Researcher: The target is Nitrosopumilus output domain-containing protein: MEVTDASTDVYLKILECVDSALGKLGESVKESIYYHLKRDFMLGKSKIPREPEVFEKALTSIFGKEGYKVIEKMILTEIRKKFQVENGLNLIEAVKVLENPKPLKMH

The starting nanobody, numbered sequentially, is: QVQLVESGGGLVQAGGSLRLSCAASGFIEGILIMRWYRQAPGKEREWVAAIRVIDDKTYYADSVKGRFTISRDNAKNTVYLQMNSLKPEDTAVYYCNVLRLLGILISAEYWGQGTQVTVSA

The predicted pose of the binder on its target:
């Protein structure tokens, strides 16, 4: 059993948010999306949080820009349940903030 | 319908180089991945290299890493395989393959007819 580091934990939690959001479209639609991301865009499920730019481009290709925006908002809703991220960030910005949090203020 | 035409195969001495080309024509909008496969006599067809069209990220089988380079020319809808440091084990028919998006969550693969590469000792 491999020991996960802190950045791997953040990516796993982001992936849970993606999975929860896509699950609201229905489990078969979610699994079809993952299948085609891997098959058609060489983007494996576990890599989604590490390649959010590819994820955006892939879903935009599949669903159009407005379709991606709907899915993006659903994922951001799930992210805000688990993390404190500022309002107004898009998905790519939110992932980058979470993988590289700003330093805590020190006394 | 996508037509794929490979070229650039031939006979070359070990250590030599060849550059394969594959031109795509017909309904080429929506091509997502362009790939090379090869099949040696008596063996199963094996994947060699791929390029992901949306960001040009490249992928290679372990047996060719460092020796082969996949690239493409957007203007010509053409994918290339630069093969350097060729070995007799690279002797095979090389096939071009593309994956094309046809609709929402619907895609198809297309294959070329292949080009022979023969590497002499």
């Amino acid at each position: 059993m491999e020991v996960t580091d802190a950045s791997t934990d953040v990516y796993l939690k982001i992936l849970e948010c993606v999975d929860s959001a896509l699950g609201k479209l229905g489990e078969s639609v979610k699994e079809s999306i993952y299948y085609h991301l891997k098959r058609d865009f060489m983007l494996g499920k576990s890599k989604i949080p590490r390649e959010p730019e590819v994820f955006e481009k892939a879903l935009t290709s599949i669903f159009g820009k407005e379709g991606y925006k709907v899915i993006e908002k659903m994922i951001l809703t799930e992210i805000r349940k688990k993390f404190q991220v500022e309002n107004g960030l898009n998905l790519i910005e939110a992932v980058k903030v979470l993988e590289n949090p700003k330093p805590l203020k020190m006394h | 319908q996508v037509q794929l035409v490979e070229s650039g195969g031939g006979l070359v001495q070990a250590g030599g180089s060849l550059r394969l080309s594959c031109a795509a024509s017909g309904f080429i909008e929506g091509i997502l991945i362009m790939r090379w496969y090869r099949q040696a006599p008596g063996k199963e067809r094996e994947w060699v290299a791929a390029i992901r069209v949306i960001d040009d990220k490249t992928y290679y089988a372990d047996s060719v890493k460092g020796r082969f380079t996949i690239s493409r020319d957007n203007a010509k809808n053409t994918v290339y395989l630069q093969m350097n440091s060729l070995k007799p084990e690279d002797t095979a028919v090389y096939y071009c393959n593309v994956l094309r998006l046809l609709g929402i969550l619907i895609s198809a693969e297309y294959w070329g007819q292949g080009t022979q590469v023969t590497v002499s000792a």

Modeller: All structures and outcomes here are computed predictions, untested by experiment.

Researcher: Is the binder's L101->Y mutant, in CDR3, predicted to be better, worse or tied?

Modeller: Worse. Leucine rests against target S61, while tyrosine leaves no reliable pose, perhaps because its ring is too bulky. The starting design remains the incumbent.

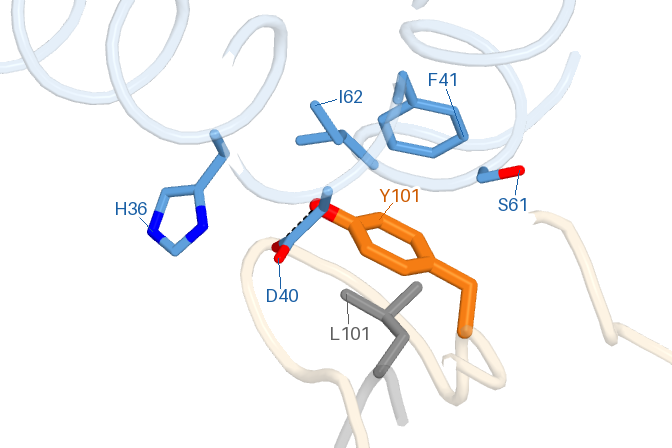
L101->Y near target H36, D40, F41, S61 and I62, with the old side chain gray, the new orange and target residues blue. Throughout, dashed lines are the polar contacts of just the one model drawn; the text counts only contacts that most of the models share.

Researcher: Does L105->I, also in CDR3, reduce binding?

Modeller: Yes, predicted binding falls. Leucine lies against target S32, I33, H36 and I62, with a backbone hydrogen bond to H36. The mutant cannot be placed confidently, suggesting that shape matters here as well as hydrophobicity.

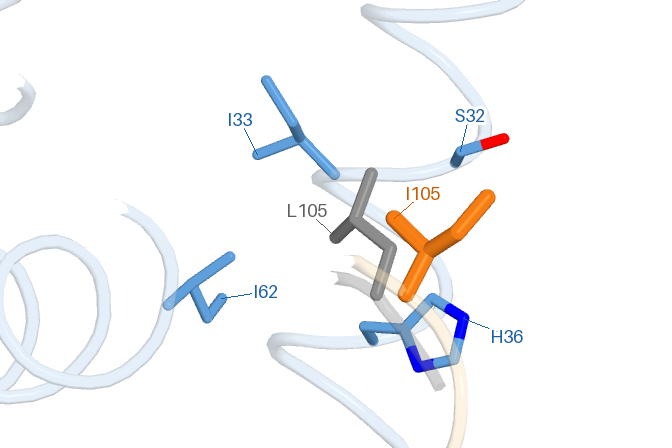
L105->I overlaid on the earlier pose, with target S32, I33, H36 and I62.

Researcher: What does D55->V in CDR2 do to the interaction?

Modeller: It greatly loosens the modelled interaction. Aspartate only grazes target V54, and the mutant's pose is uncertain, so contacts don't explain the loss.

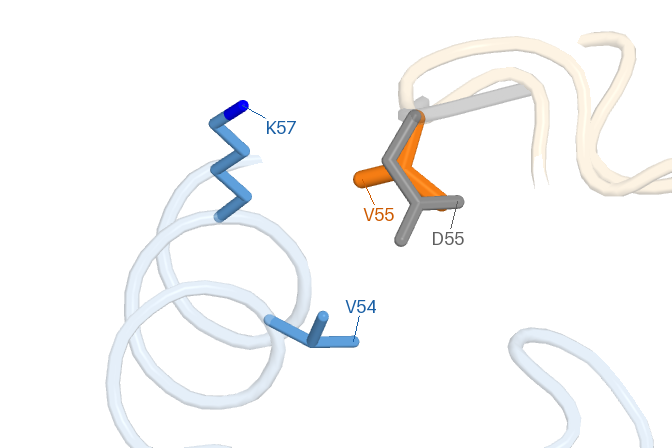
D55->V overlaid on the earlier pose, with target V54 and K57.

Researcher: How does I106->V in CDR3 rate?

Modeller: A predicted tie, so the incumbent stays. Isoleucine just brushes target H36 and valine makes no lasting contact, so the missing carbon probably matters little.

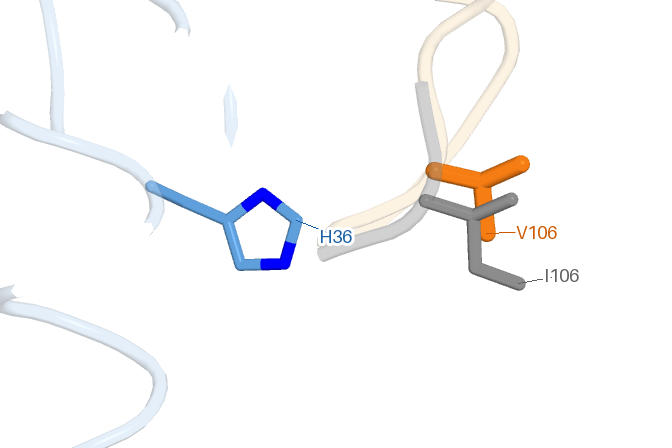
I106->V beside target H36.

Researcher: Does I33->L in the binder's CDR1 weaken binding?

Modeller: No, predicted binding increases, and this becomes the incumbent. Both isomers touch target D40 and M42. Binder A50 loses contact with M42, and binder K57 its salt bridge to target E51. Leucine may fit more comfortably, but the contacts don't show why.

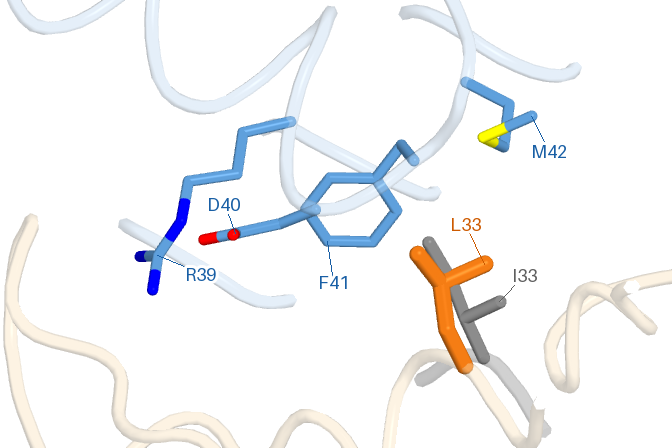
I33->L with target R39, D40, F41 and M42.

Researcher: What effect does L33->E have there?

Modeller: The predicted interaction loosens sharply, and no dependable pose remains. Leucine's spot beside target D40 and M42 probably disfavors a negative charge, since one neighbor is acidic and the other nonpolar.

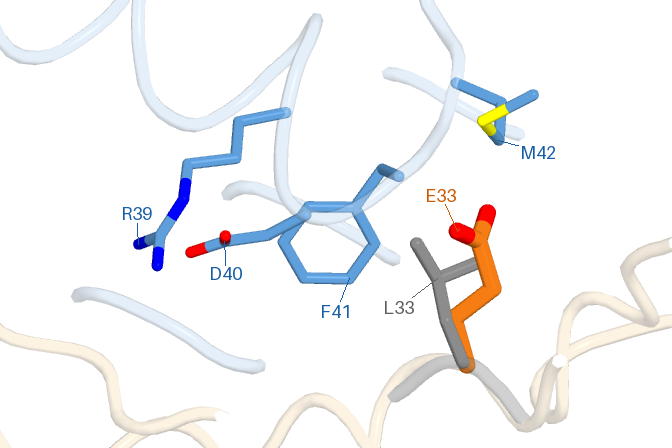
L33->E overlaid on the earlier pose, with target D40 and M42.

Researcher: Better, worse or tie for L99->R in CDR3?

Modeller: Better in the prediction, making it the incumbent. Leucine contacts target R39 and D40. Arginine still lies along R39 and adds a salt bridge to D40, which apparently outweighs both the nearby positive charge and binder L101 losing touch with target S61.

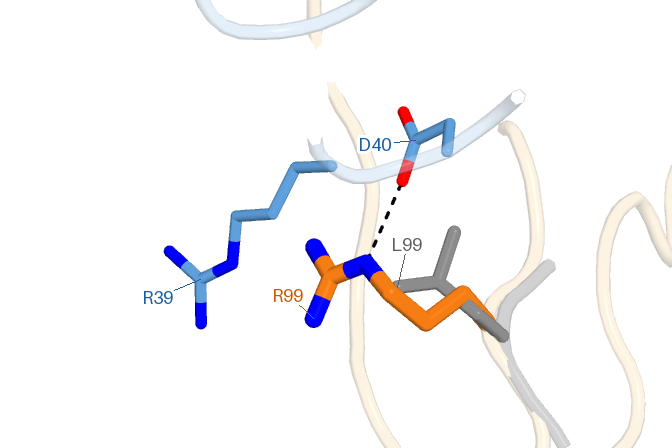
L99->R with target R39 and D40.

Researcher: Does I54->Q in CDR2 reduce binding?

Modeller: Yes, computed binding drops. Isoleucine touches target F41 and K57, whereas glutamine keeps only F41. A polar amide may suit the aromatic ring and lysine's hydrocarbon stem less well, even though some contacts return elsewhere.

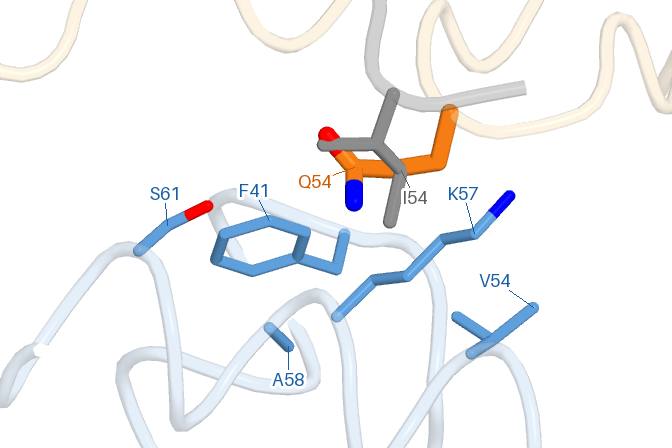
I54->Q with target F41, V54 and K57.

Researcher: What does I54->Y do instead?

Modeller: It loosens the predicted interaction. Tyrosine reaches target V54 and K57 but gives up F41. Neither replacement spans F41 and K57, which may be isoleucine's advantage.

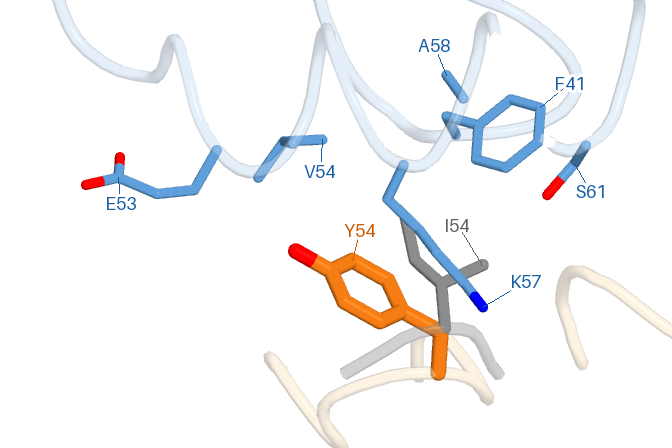
I54->Y with target F41, V54 and K57.

Researcher: How would you tag D55->W?

Modeller: Far worse, as modelled. Where aspartate hardly meets target V54, tryptophan lies against E53, V54 and K57, so added contact is no guarantee of improvement. With valine also faring badly, aspartate may support the loop's shape or be favored for its charge.

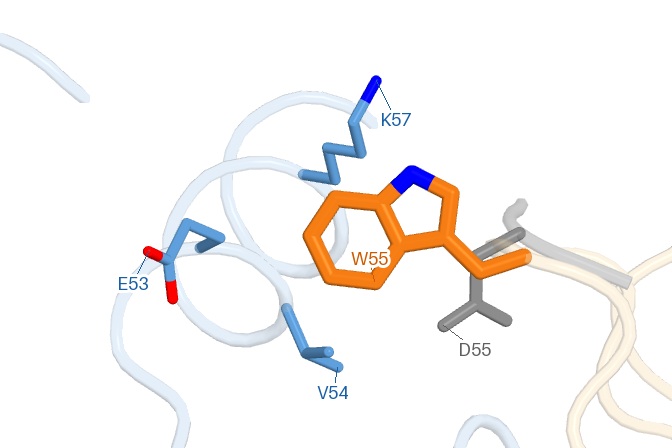
D55->W with target E53, V54 and K57.

Researcher: Does R52->T in CDR2 weaken binding?

Modeller: Yes, predicted binding falls steeply. Arginine rests on target F41 and V54, hydrogen-bonds to the F41 backbone and forms a salt bridge with E51. Threonine touches target F41 and M42 but makes neither polar link. Binder K57 picks up E51, apparently without compensating.

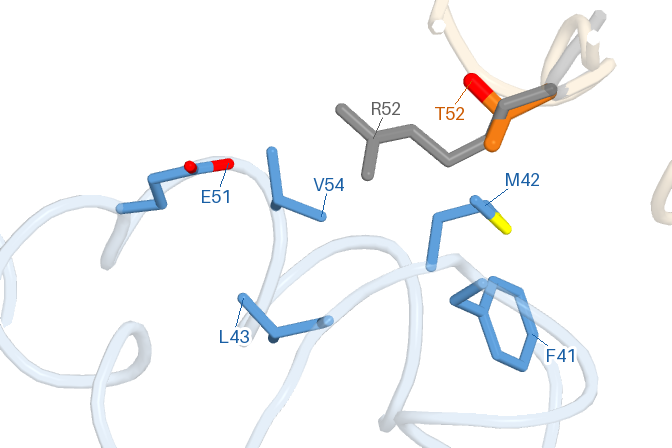
R52->T with target F41, M42, E51 and V54.

Researcher: What happens to the interaction with E109->W in CDR3?

Modeller: It is predicted to loosen greatly. Both residues merely skim target R39, while binder R99 shifts its packing from R39 to target D40. Losing a negative charge near these arginines might hurt, but direct contacts leave the size unexplained.

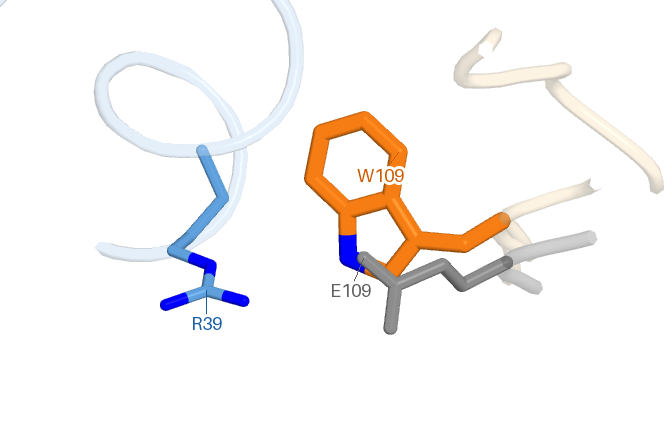
E109->W beside target R39.

Researcher: Is L32->V in CDR1 better, worse or tied?

Modeller: Better by prediction, and it becomes the incumbent. Valine keeps leucine's contacts with target D40 and F41, while binder L101 gains target D40, S61 and I62. The smaller side chain may let CDR3 settle closer.

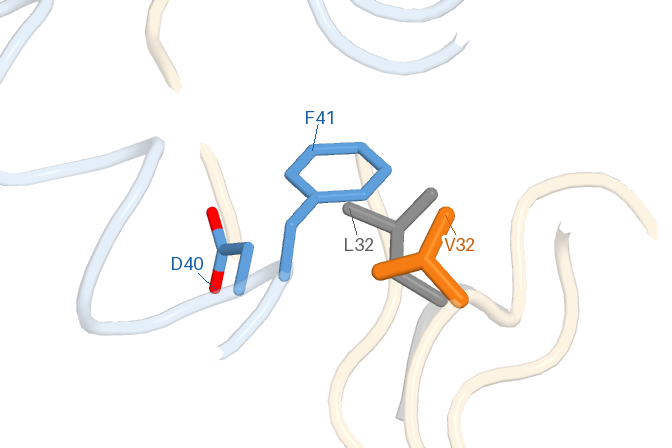
L32->V with target D40 and F41.

Researcher: Does L101->S reduce binding?

Modeller: Yes, modelled binding declines. Leucine now nestles among target D40, F41, S61 and I62, while serine scarcely reaches S61. Together with the tyrosine mutant, this suggests a preference for a medium-sized hydrophobic residue.

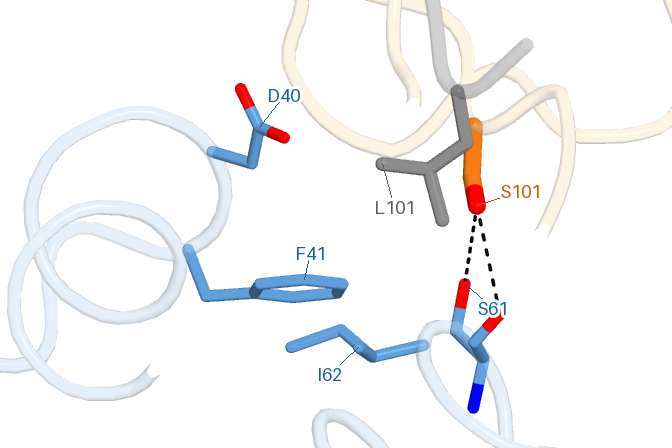
L101->S with target D40, F41, S61 and I62.

Researcher: What does R52->N do to the interaction?

Modeller: It loosens the computed interaction severely. Asparagine keeps the hydrogen bond to the target's F41 backbone but loses arginine's packing and its salt bridge to target E51. That hydrogen bond alone seems insufficient.

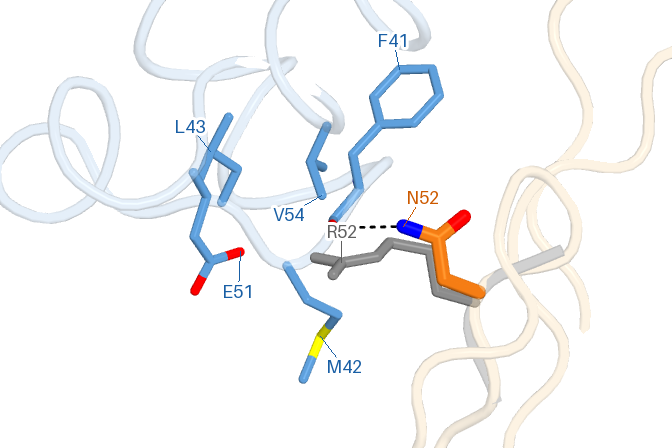
R52->N with target F41, M42, E51 and V54.

Researcher: Where does L33->T stand against the incumbent?

Modeller: It is predicted to be worse. Threonine trades leucine's contacts with target D40 and M42 for F41. Despite new hydrogen bonds from binder R35 and R52 to the target backbone, the longer, nonpolar leucine appears to fill this site better.

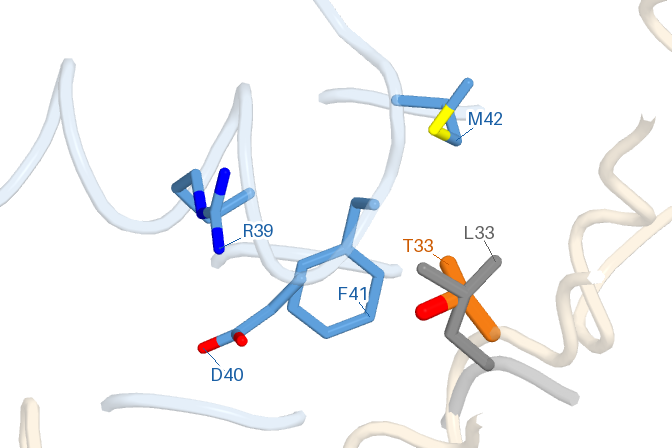
L33->T with target R39, D40, F41 and M42.

Researcher: Does S107->Q in CDR3 weaken binding?

Modeller: Yes, expected binding is much weaker. Serine hydrogen-bonds to target D40, while glutamine loses that bond and leans on target H36. Binder L101 also loses contact with D40. A short hydroxyl side chain probably has the reach this spot needs.

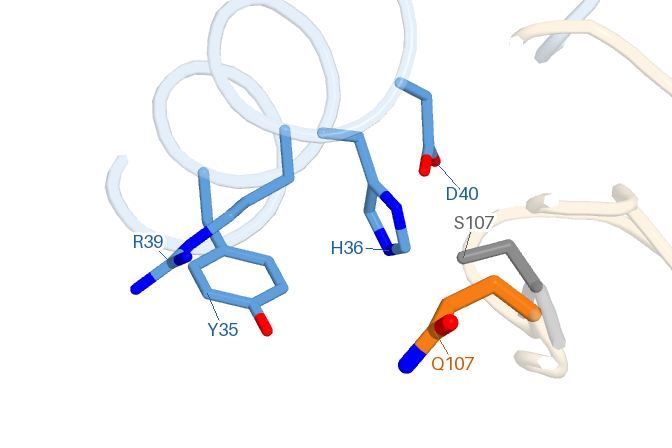
S107->Q with target Y35, H36, R39 and D40.

Researcher: How does R52->M affect the interaction?

Modeller: The predicted interaction becomes far looser. Methionine preserves the packing against target F41 and V54, but neither the backbone hydrogen bond nor the bridge to E51. All three replacements lose that bridge, and binder K57 taking it over rescues none, suggesting that arginine's combination of reach, charge and hydrogen bonding matters.

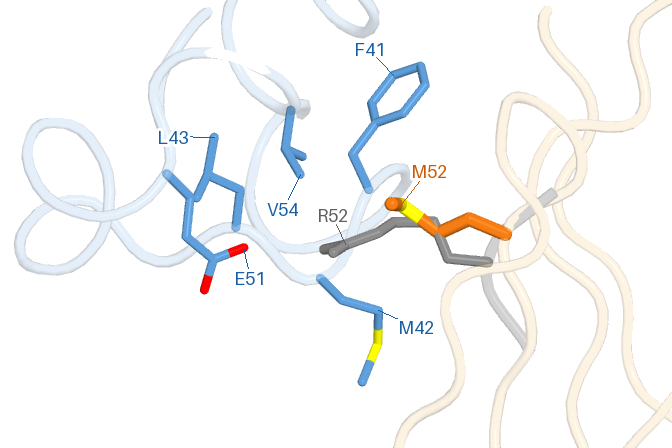
R52->M with target F41, M42, E51 and V54.

Researcher: Which design comes out best overall?

Modeller: The one carrying L32->V, I33->L and L99->R, predicted to be far better than the start, with a confidently modelled interface: QVQLVESGGGLVQAGGSLRLSCAASGFIEGIVLMRWYRQAPGKEREWVAAIRVIDDKTYYADSVKGRFTISRDNAKNTVYLQMNSLKPEDTAVYYCNVRRLLGILISAEYWGQGTQVTVSA

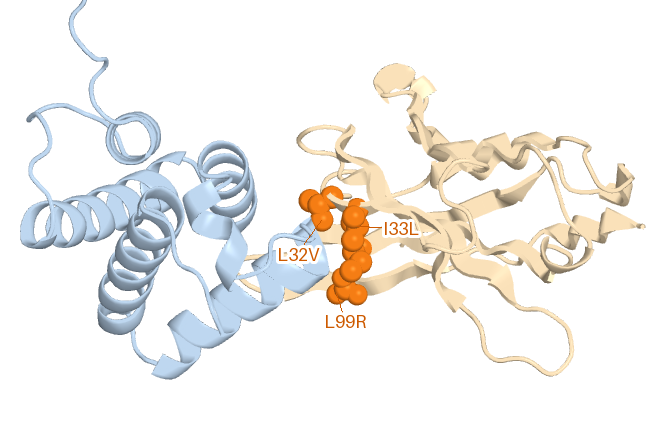
The final complex, with the target pale blue, the binder pale orange and side chains that differ from the start as orange spheres.

Researcher: What does this target want from a binder?

Modeller: The predictions favor close nonpolar packing around target D40, F41 and M42, secured by specific polar links. On the binder, that means a small valine at 32, leucine at 33 and isoleucine at 54. Binder R52 pairs with target E51 and the F41 backbone, while binder R99 and S107 give target D40 a positive partner and a short hydrogen-bond donor.

They also favor leucines at binder 101 and 105, against the target's helical surface around H36, S61 and I62. Binder Y59 and I104 touch target M42 and F63 respectively, though no mutant probes them.

The changes they disfavor are an acidic or small polar residue at binder 33, tyrosine at 54 or 101, polar replacements at those two sites, altered branching at 105, glutamine at 107 and the loss of R52. They also favor keeping binder D55 and E109, where little direct contact does not mean freedom to substitute.